Editing a minibinder against a Ppx/GppA phosphatase

The target is a putative exopolyphosphatase of the Ppx/GppA phosphatase family.

Target sequence: MRVGAIDCGTNSIRLLIADIDPATYAVRDIVRRMEVVRLGYGVDRTGRLDPERIVATLAMCREYAAQCREHGTVAIRFAATSASRDASNAAVFVEGVQDAFGDLGVTPEVISGAEEAALSFRGATGDLHAAGIPGPYLVVDIGGGSTEFVLGTTDVDASLSTDVGCVRLTERHLRSDPPTEAEVAAARADVEAAINAAADVVPLDRTATLVGLAGSVTTVTAHALALAAYEPTAIHLSTMDAAAMHAACDDLIAMSRADRAALPFMHPGRVDVIGGGALVWRTVIDRVVAAAGEVPIVTSEHDILDGIALSLVPRPIVP

Starting binder sequence: MRKVTIDLSLGGLLAFYRDAVEEQKEEIKLVDVDLNSYEDDILEMIFDLEDRAEDMGIELTIEEV

Predicted starting complex, target first:
Amino acid sequence: MRVGAIDCGTNSIRLLIADIDPATYAVRDIVRRMEVVRLGYGVDRTGRLDPERIVATLAMCREYAAQCREHGTVAIRFAATSASRDASNAAVFVEGVQDAFGDLGVTPEVISGAEEAALSFRGATGDLHAAGIPGPYLVVDIGGGSTEFVLGTTDVDASLSTDVGCVRLTERHLRSDPPTEAEVAAARADVEAAINAAADVVPLDRTATLVGLAGSVTTVTAHALALAAYEPTAIHLSTMDAAAMHAACDDLIAMSRADRAALPFMHPGRVDVIGGGALVWRTVIDRVVAAAGEVPIVTSEHDILDGIALSLVPRPIVP
Amino acid sequence: MRKVTIDLSLGGLLAFYRDAVEEQKEEIKLVDVDLNSYEDDILEMIFDLEDRAEDMGIELTIEEV
Repeated sequence: MRVGAIDCGTNSIRLLIADIDPATYAVRDIVRRMEVVRLGYGVDRTGRLDPERIVATLAMCREYAAQCREHGTVAIRFAATSASRDASNAAVFVEGVQDAFGDLGVTPEVISGAEEAALSFRGATGDLHAAGIPGPYLVVDIGGGSTEFVLGTTDVDASLSTDVGCVRLTERHLRSDPPTEAEVAAARADVEAAINAAADVVPLDRTATLVGLAGSVTTVTAHALALAAYEPTAIHLSTMDAAAMHAACDDLIAMSRADRAALPFMHPGRVDVIGGGALVWRTVIDRVVAAAGEVPIVTSEHDILDGIALSLVPRPIVP
Repeated sequence: MRKVTIDLSLGGLLAFYRDAVEEQKEEIKLVDVDLNSYEDDILEMIFDLEDRAEDMGIELTIEEV
């Protein structure tokens, strides 16, 4: 089944055109793109979507619609930021998207927080189900300013967002190059407090498989695999034990900026914040092992965009 | 009011922001940036810094490659 998924966020718009096997839910990428459009620029201040950003976003929508036609997609879903609903000129954007997709019949959908979590979980875990990797899954998404904890098997059972991330820890604590032991200890204390709050809502002891998402985790995995370049196909579904992940995290935390930049897979924009991300991941792994024992640790390259695509394919009835 | 054009890494920009307020800079440029190569967590940081600069009366300009 060939589907098109669009994720139109505050800062970027993304397209996935994929073949999805309706029996296994295996996803095969045809087109995967991201463009920075900044649709949400200034909206908190003005209450309006910026006209130039609408024009830029709709230009990408027309290009995405052309690709959906070219590849013969049979279903398309467009998830949009809440700003596209709440802004006083939201109708301009909605009508523009409908015009851009034409007879493909696409309307932007603003996804509730609960459905957003479900789609993100589905995207991160769909390939794990296909590979027979056992749930419940604890999915941990380490961002710049926040880390999300989501537990479930087919559906989300519990979730919580915390205010720790690679950027926030670096800005607040990890100021030296390399970071000092005192700086790392202070940053770890913030992460431990966040995990304590998360554990009150998300029972870590139920974890059968720990799943890590986002650039900090994928970069730690690239390091653990000693990759010669950033290779998403080598990273995706890579499975490791806690000892291997600990070693990779500890290396990246302790490295100077120069040593991190010399790594062949390291994106220049991540060099200064990877220590913070690795520290979050290191601490999460410790807490999951303490609560649930040794579990497989899987890295996923897939996120809400893959979940949007999967939502277009009917779910089987699972006993 | 002084204008500063800086070719900084993202970590350099974070450090600069922590210490830069008292210097009353009018403008910061982040140059040779390929925004489309960045993942969402890094884009979020860049645009958060832009918002903070605006609140302080500093013009942050991002010049893409």

All structures and outcomes here are computed predictions about the binding interface, not measurements.

1. D40S/D41T replaces two acids in the binder's second helix. Asp40 hydrogen-bonds to target Ser12, while Asp41 rests against target Gly143 and forms a salt bridge with Arg270. Is predicted binding better, worse or the same? Prediction: Worse. No reliable bound position emerges, possibly because threonine cannot supply the charge that pairs with Arg270. The starting binder remains the working design.

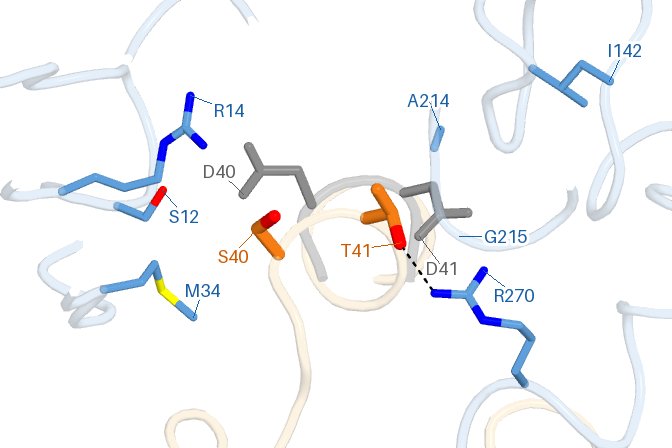
D40S/D41T near target Ser12 and Arg270, with old side chains gray, new ones orange and target residues blue. In every panel, a dashed line is a polar contact in that particular model; a bond that most other predictions lack is treated as absent in the text.

2. Assume L43I is introduced where binder Leu43 touches target Val36. Is binding predicted to drop? Prediction: No, it stays about level. Isoleucine, equally large and nonpolar, keeps the Val36 contact, and gains and losses elsewhere appear to cancel. The edit is not kept.

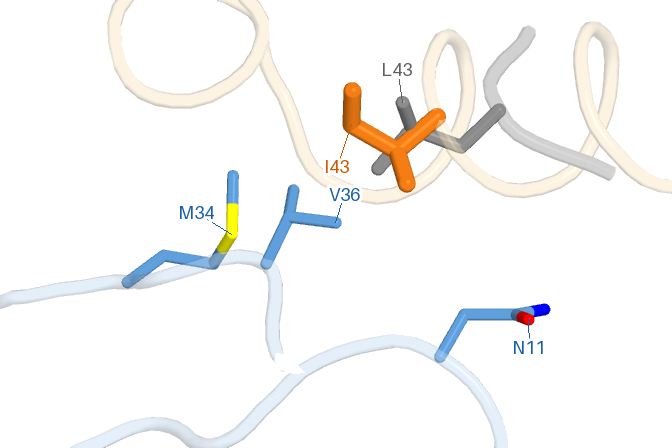
L43I beside target Asn11, Met34 and Val36.

3. Binder Leu35, in a loop, also leans on target Val36. In the model, does L35M tighten or loosen the complex? Prediction: Neither; it is essentially unchanged. Methionine only grazes Val36, suggesting some latitude in this fit. Leu35 stays.

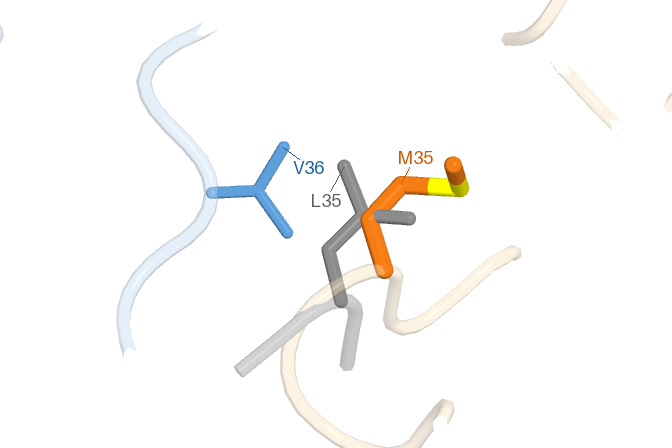
L35M beside target Val36.

4. R18K/L35Y alters that same leucine and Arg18 in the binder's first helix, which touches target Glu171 and Arg175 and hydrogen-bonds to the Glu171 backbone. Is the mutant expected to bind less or more avidly? Prediction: About equally avidly. Lys18 loses those contacts but remains near the like-charged Arg175, while Tyr35 still meets Val36. New links from binder Asp51 to target Arg38 and binder Glu54 to target Tyr41 may compensate. Neither edit is kept.

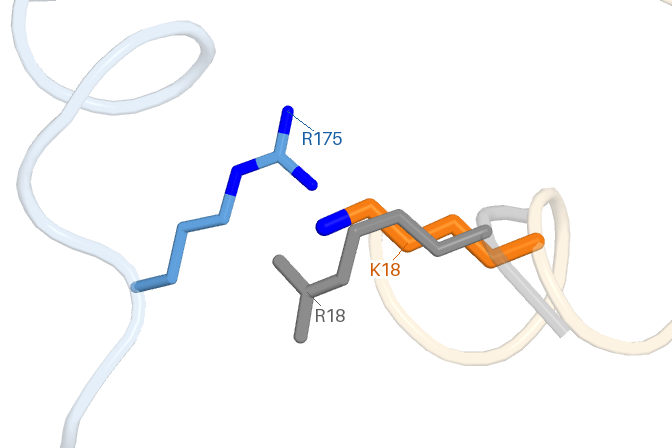
R18K near target Arg175, with the old binder laid onto the new pose.

5. I42D/F47Y changes the second helix, where Ile42 lies against target Arg270 and Phe47 against target Asn11, Val36 and Arg38. Is the mutant better, worse or the same as the working design? Prediction: Worse. The model cannot place it with confidence. A likely cost is stripping water from a charged aspartate where a nonpolar side chain fits, though this pair alone cannot separate the edits. Both are dropped.

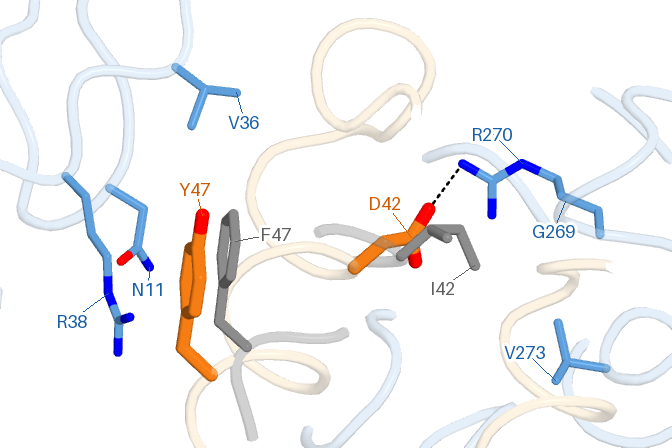
I42D/F47Y with target Asn11, Val36, Arg38 and Arg270.

6. Assume D32N/V65A is introduced at two binder loop positions with no lasting target contact. Is binding predicted to drop? Prediction: No, it is predicted to rise. The new residues make no steady contact either. Binder Asn36 loses its hydrogen bond to the target Val36 backbone, and binder Tyr38 leaves target His267, so the contacts do not explain the gain. This mutant becomes the working design.

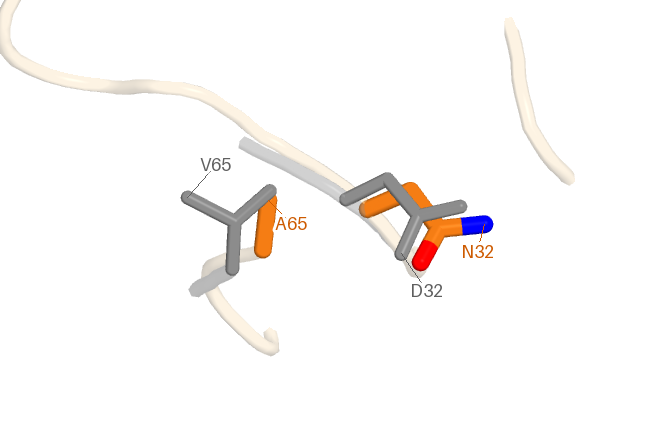
D32N/V65A, with the old binder laid onto the new pose and no target residue close enough to draw.

7. S9K/L13F/M45Y spans a loop and both helices. Binder Ser9 now only brushes target Arg257 and Asp272, Leu13 has no steady partner, and Met45 lies against target Gly144, Gly145 and Val167. Does the modelled complex tighten or loosen? Prediction: It tightens greatly. The binder shifts position. Tyr45 touches target Val167 and Glu171 and hydrogen-bonds to the latter, plausibly because a ring with a hydroxyl suits this partly nonpolar, partly acidic patch. Lys9 grazes target Pro268, and the backbones of binder Phe13 and Leu14 take over from Gly11 in bonding to target Asp272. No single edit can claim the gain, and all three are carried forward.

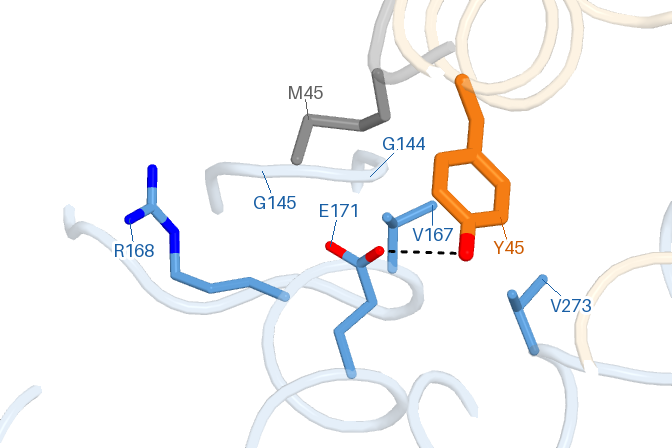
M45Y among target Gly144, Gly145, Val167 and Glu171.

8. L35M/I42D replaces the leucine on target Val36 and the isoleucine on target Gly269 and Arg270. Should the mutant bind less or more avidly in the model? Prediction: Far less avidly. Met35 keeps the Val36 contact. Asp42 forms a salt bridge with Arg270, but binder Asp41 loses its own. Since L35M alone is neutral in mutant 3, I42D is the likelier cause: it seems to give up nonpolar contact merely to relocate a salt bridge. Neither edit is kept.

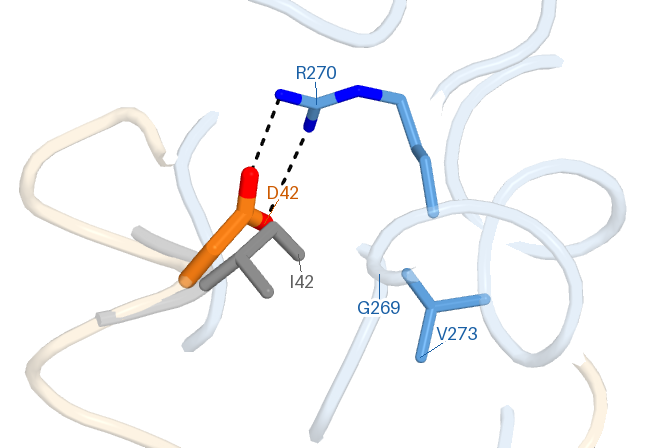
I42D beside target Gly269, Arg270 and Val273.

9. Y38F removes the hydroxyl from a binder loop tyrosine that touches target His267 and Gly269 in the working design. Is predicted binding better, worse or the same? Prediction: About the same. Phe38 retains the His267 contact, suggesting that the hydroxyl adds little. Binder Glu39 loses a hydrogen bond to the target Gly215 backbone at no evident cost. Tyr38 stays.

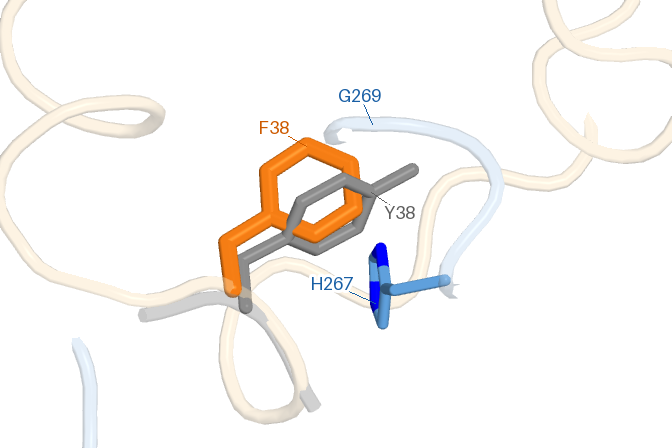
Y38F beside target His267 and Gly269.

10. Assume L35A/D40S is introduced, shortening the leucine on target Val36 and neutralizing an aspartate that skims target Asn11 and Ser12. Is binding predicted to drop? Prediction: Yes, sharply. No dependable bound arrangement is found. Alanine may be too short to reach Val36, or the lost charge may matter. Both edits are discarded.

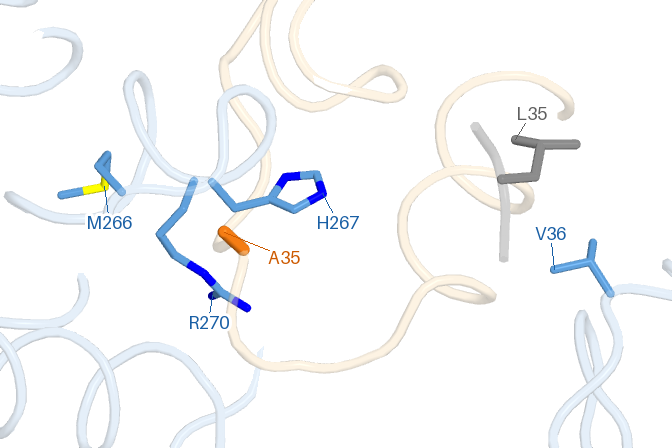
L35A near target Val36, with the mutant laid onto the earlier design's pose.

11. E39T/D41E/F47Y alters both binder acids that pair with target Arg270, plus the ring on target Asn11, Val36 and Arg38. Glu39 also bonds to the target Gly215 backbone, and Asp41 touches target Gly143. Does the modelled complex tighten or loosen? Prediction: It loosens greatly. The binder's placement becomes uncertain. Removing one acid and lengthening the other may spoil their fit around Arg270. The working design stands.

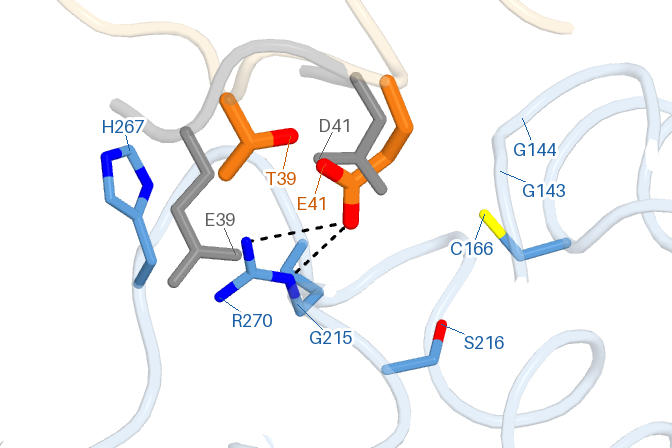
E39T/D41E near target Gly143, Gly215 and Arg270.

12. L14K/D40E changes Leu14 in the first helix, which rests on target Asp272 and bonds to it through the backbone, and Asp40, in light contact with target Asn11 and Ser12. Is the mutant expected to bind less or more avidly? Prediction: Far less avidly. Yet Lys14 keeps the Asp272 contacts, touches target Thr170 and hydrogen-bonds to the backbones of target Leu174 and Ser176, while Glu40 bonds to Asn11 and Ser12. These contacts do not explain the loss; perhaps dehydrating and immobilizing long, charged side chains costs more than the bonds repay. Neither edit is kept.

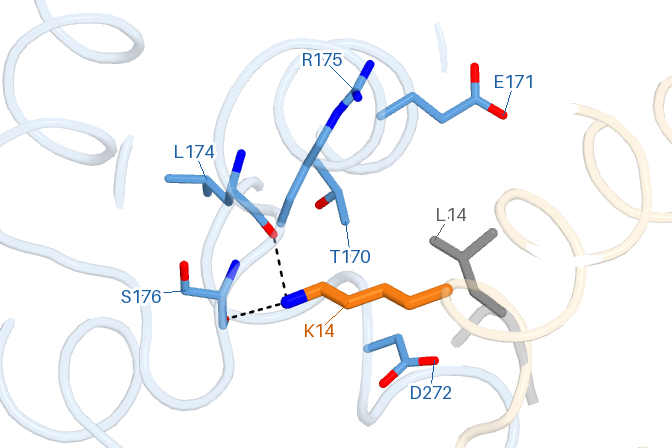
L14K among target Thr170, Leu174, Ser176 and Asp272.

13. F47Y alone adds a hydroxyl to the binder ring lying on target Asn11, Val36 and Arg38. Is the mutant better, worse or the same as the working design? Prediction: About the same. Tyrosine keeps the same partners, which suggests that the accompanying edits drive the losses in mutants 5 and 11. Phe47 stays.

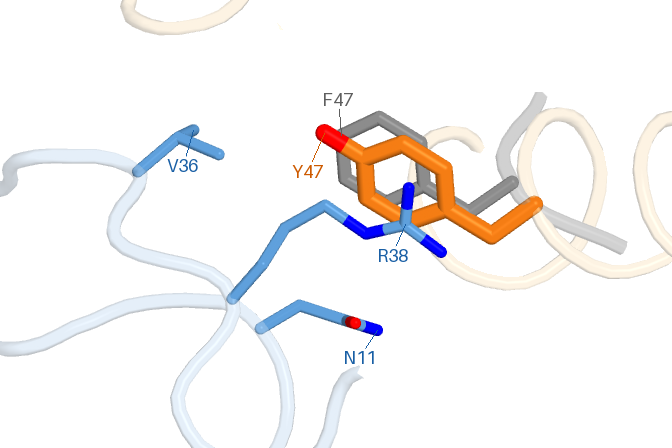
F47Y against target Asn11, Val36 and Arg38.

14. Assume I62L is introduced in the binder's third strand, where Ile62 makes no sustained target contact. Is binding predicted to drop? Prediction: No, it is predicted to rise. Leu62 has no steady partner either, so the effect is probably indirect, perhaps through repositioning of the first helix. There, Phe13 gains contact with target Pro268 and Leu14 with target Gly269, while Ala15 replaces Phe13 in a backbone hydrogen bond to target Asp272. Binder Glu39 loses its bond to target Gly215. I62L joins the working design.

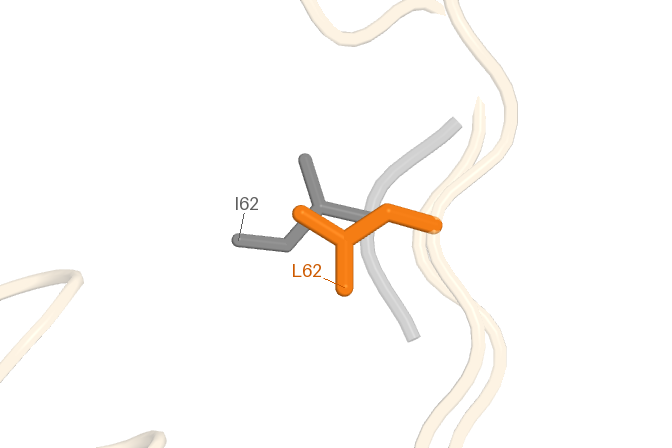
I62L, with no target residue close enough to draw.

15. L35S/E44R/E50D changes the leucine on target Val36, a glutamate that grazes target Asn11, and another that forms a salt bridge with target Arg38. Does the modelled complex tighten or loosen? Prediction: It loosens greatly. The mutant has no trustworthy placement. Serine may suit Val36 poorly, Arg44 reverses a charge, and Asp50 may fall short of Arg38, but these effects cannot be separated. None is kept.

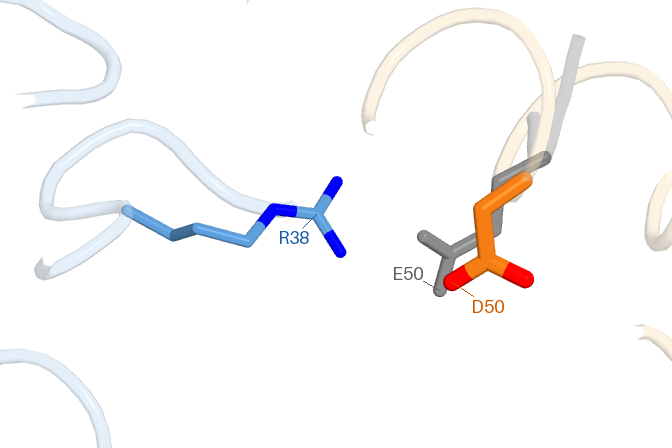
E50D near target Arg38, with the mutant laid onto the earlier design's pose.

16. L35M/Y38L/Y45N replaces Leu35 on target Val36, Tyr38 on target His267, and Tyr45 on target Val167, Glu171 and Val273. Is the mutant expected to bind less or more avidly? Prediction: Less avidly. Met35 and Leu38 keep their partners. Asn45 still touches Val167 and hydrogen-bonds to Glu171, but no longer nestles against Glu171 or Val273. Losing the broad surface of one or both rings is the likely cost. The edits are dropped.

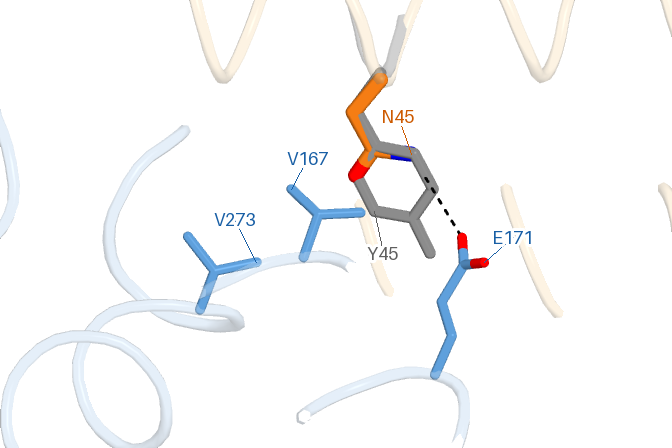
Y45N beside target Val167, Glu171 and Val273.

The best design overall is mutant 14, which carries S9K/L13F/D32N/M45Y/I62L/V65A. Its interface is confidently modelled, and it is predicted to bind far better than the starting binder.

Final binder sequence: MRKVTIDLKLGGFLAFYRDAVEEQKEEIKLVNVDLNSYEDDILEYIFDLEDRAEDMGIELTLEEA

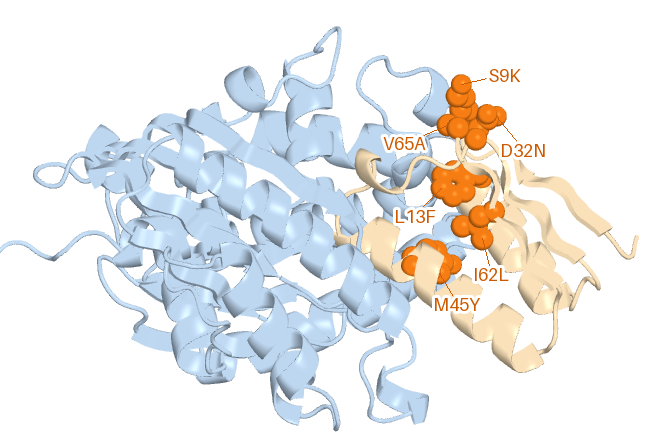
The final complex, with the target pale blue, the binder pale orange and side chains that differ from the start as orange spheres.

For this target, the predictions favor binder acids facing target arginines: Glu39 and Asp41 at Arg270, Glu50 at Arg38, Glu54 at Arg45 and Glu22 at Arg175. They also favor sizeable nonpolar or aromatic side chains at binder positions 35, 43 and 47 around target Val36, nonpolar Ile42 against target Gly269 and Arg270, and a ring at position 38 beside target His267. Tyr45 appears to suit the patch around target Val167 and Glu171, while the backbone of binder Leu14 and Ala15 holds target Asp272.

The predictions argue against aspartate at binder position 42. More tentatively, because these edits come only in combinations, they argue against small residues at 35, lysine at 14, losing the rings at 38 and 45, and altering the acids at 39, 40, 41, 44 and 50. Extra hydrogen bonds do not guarantee better predicted binding, and conservative edits away from the interface can improve it.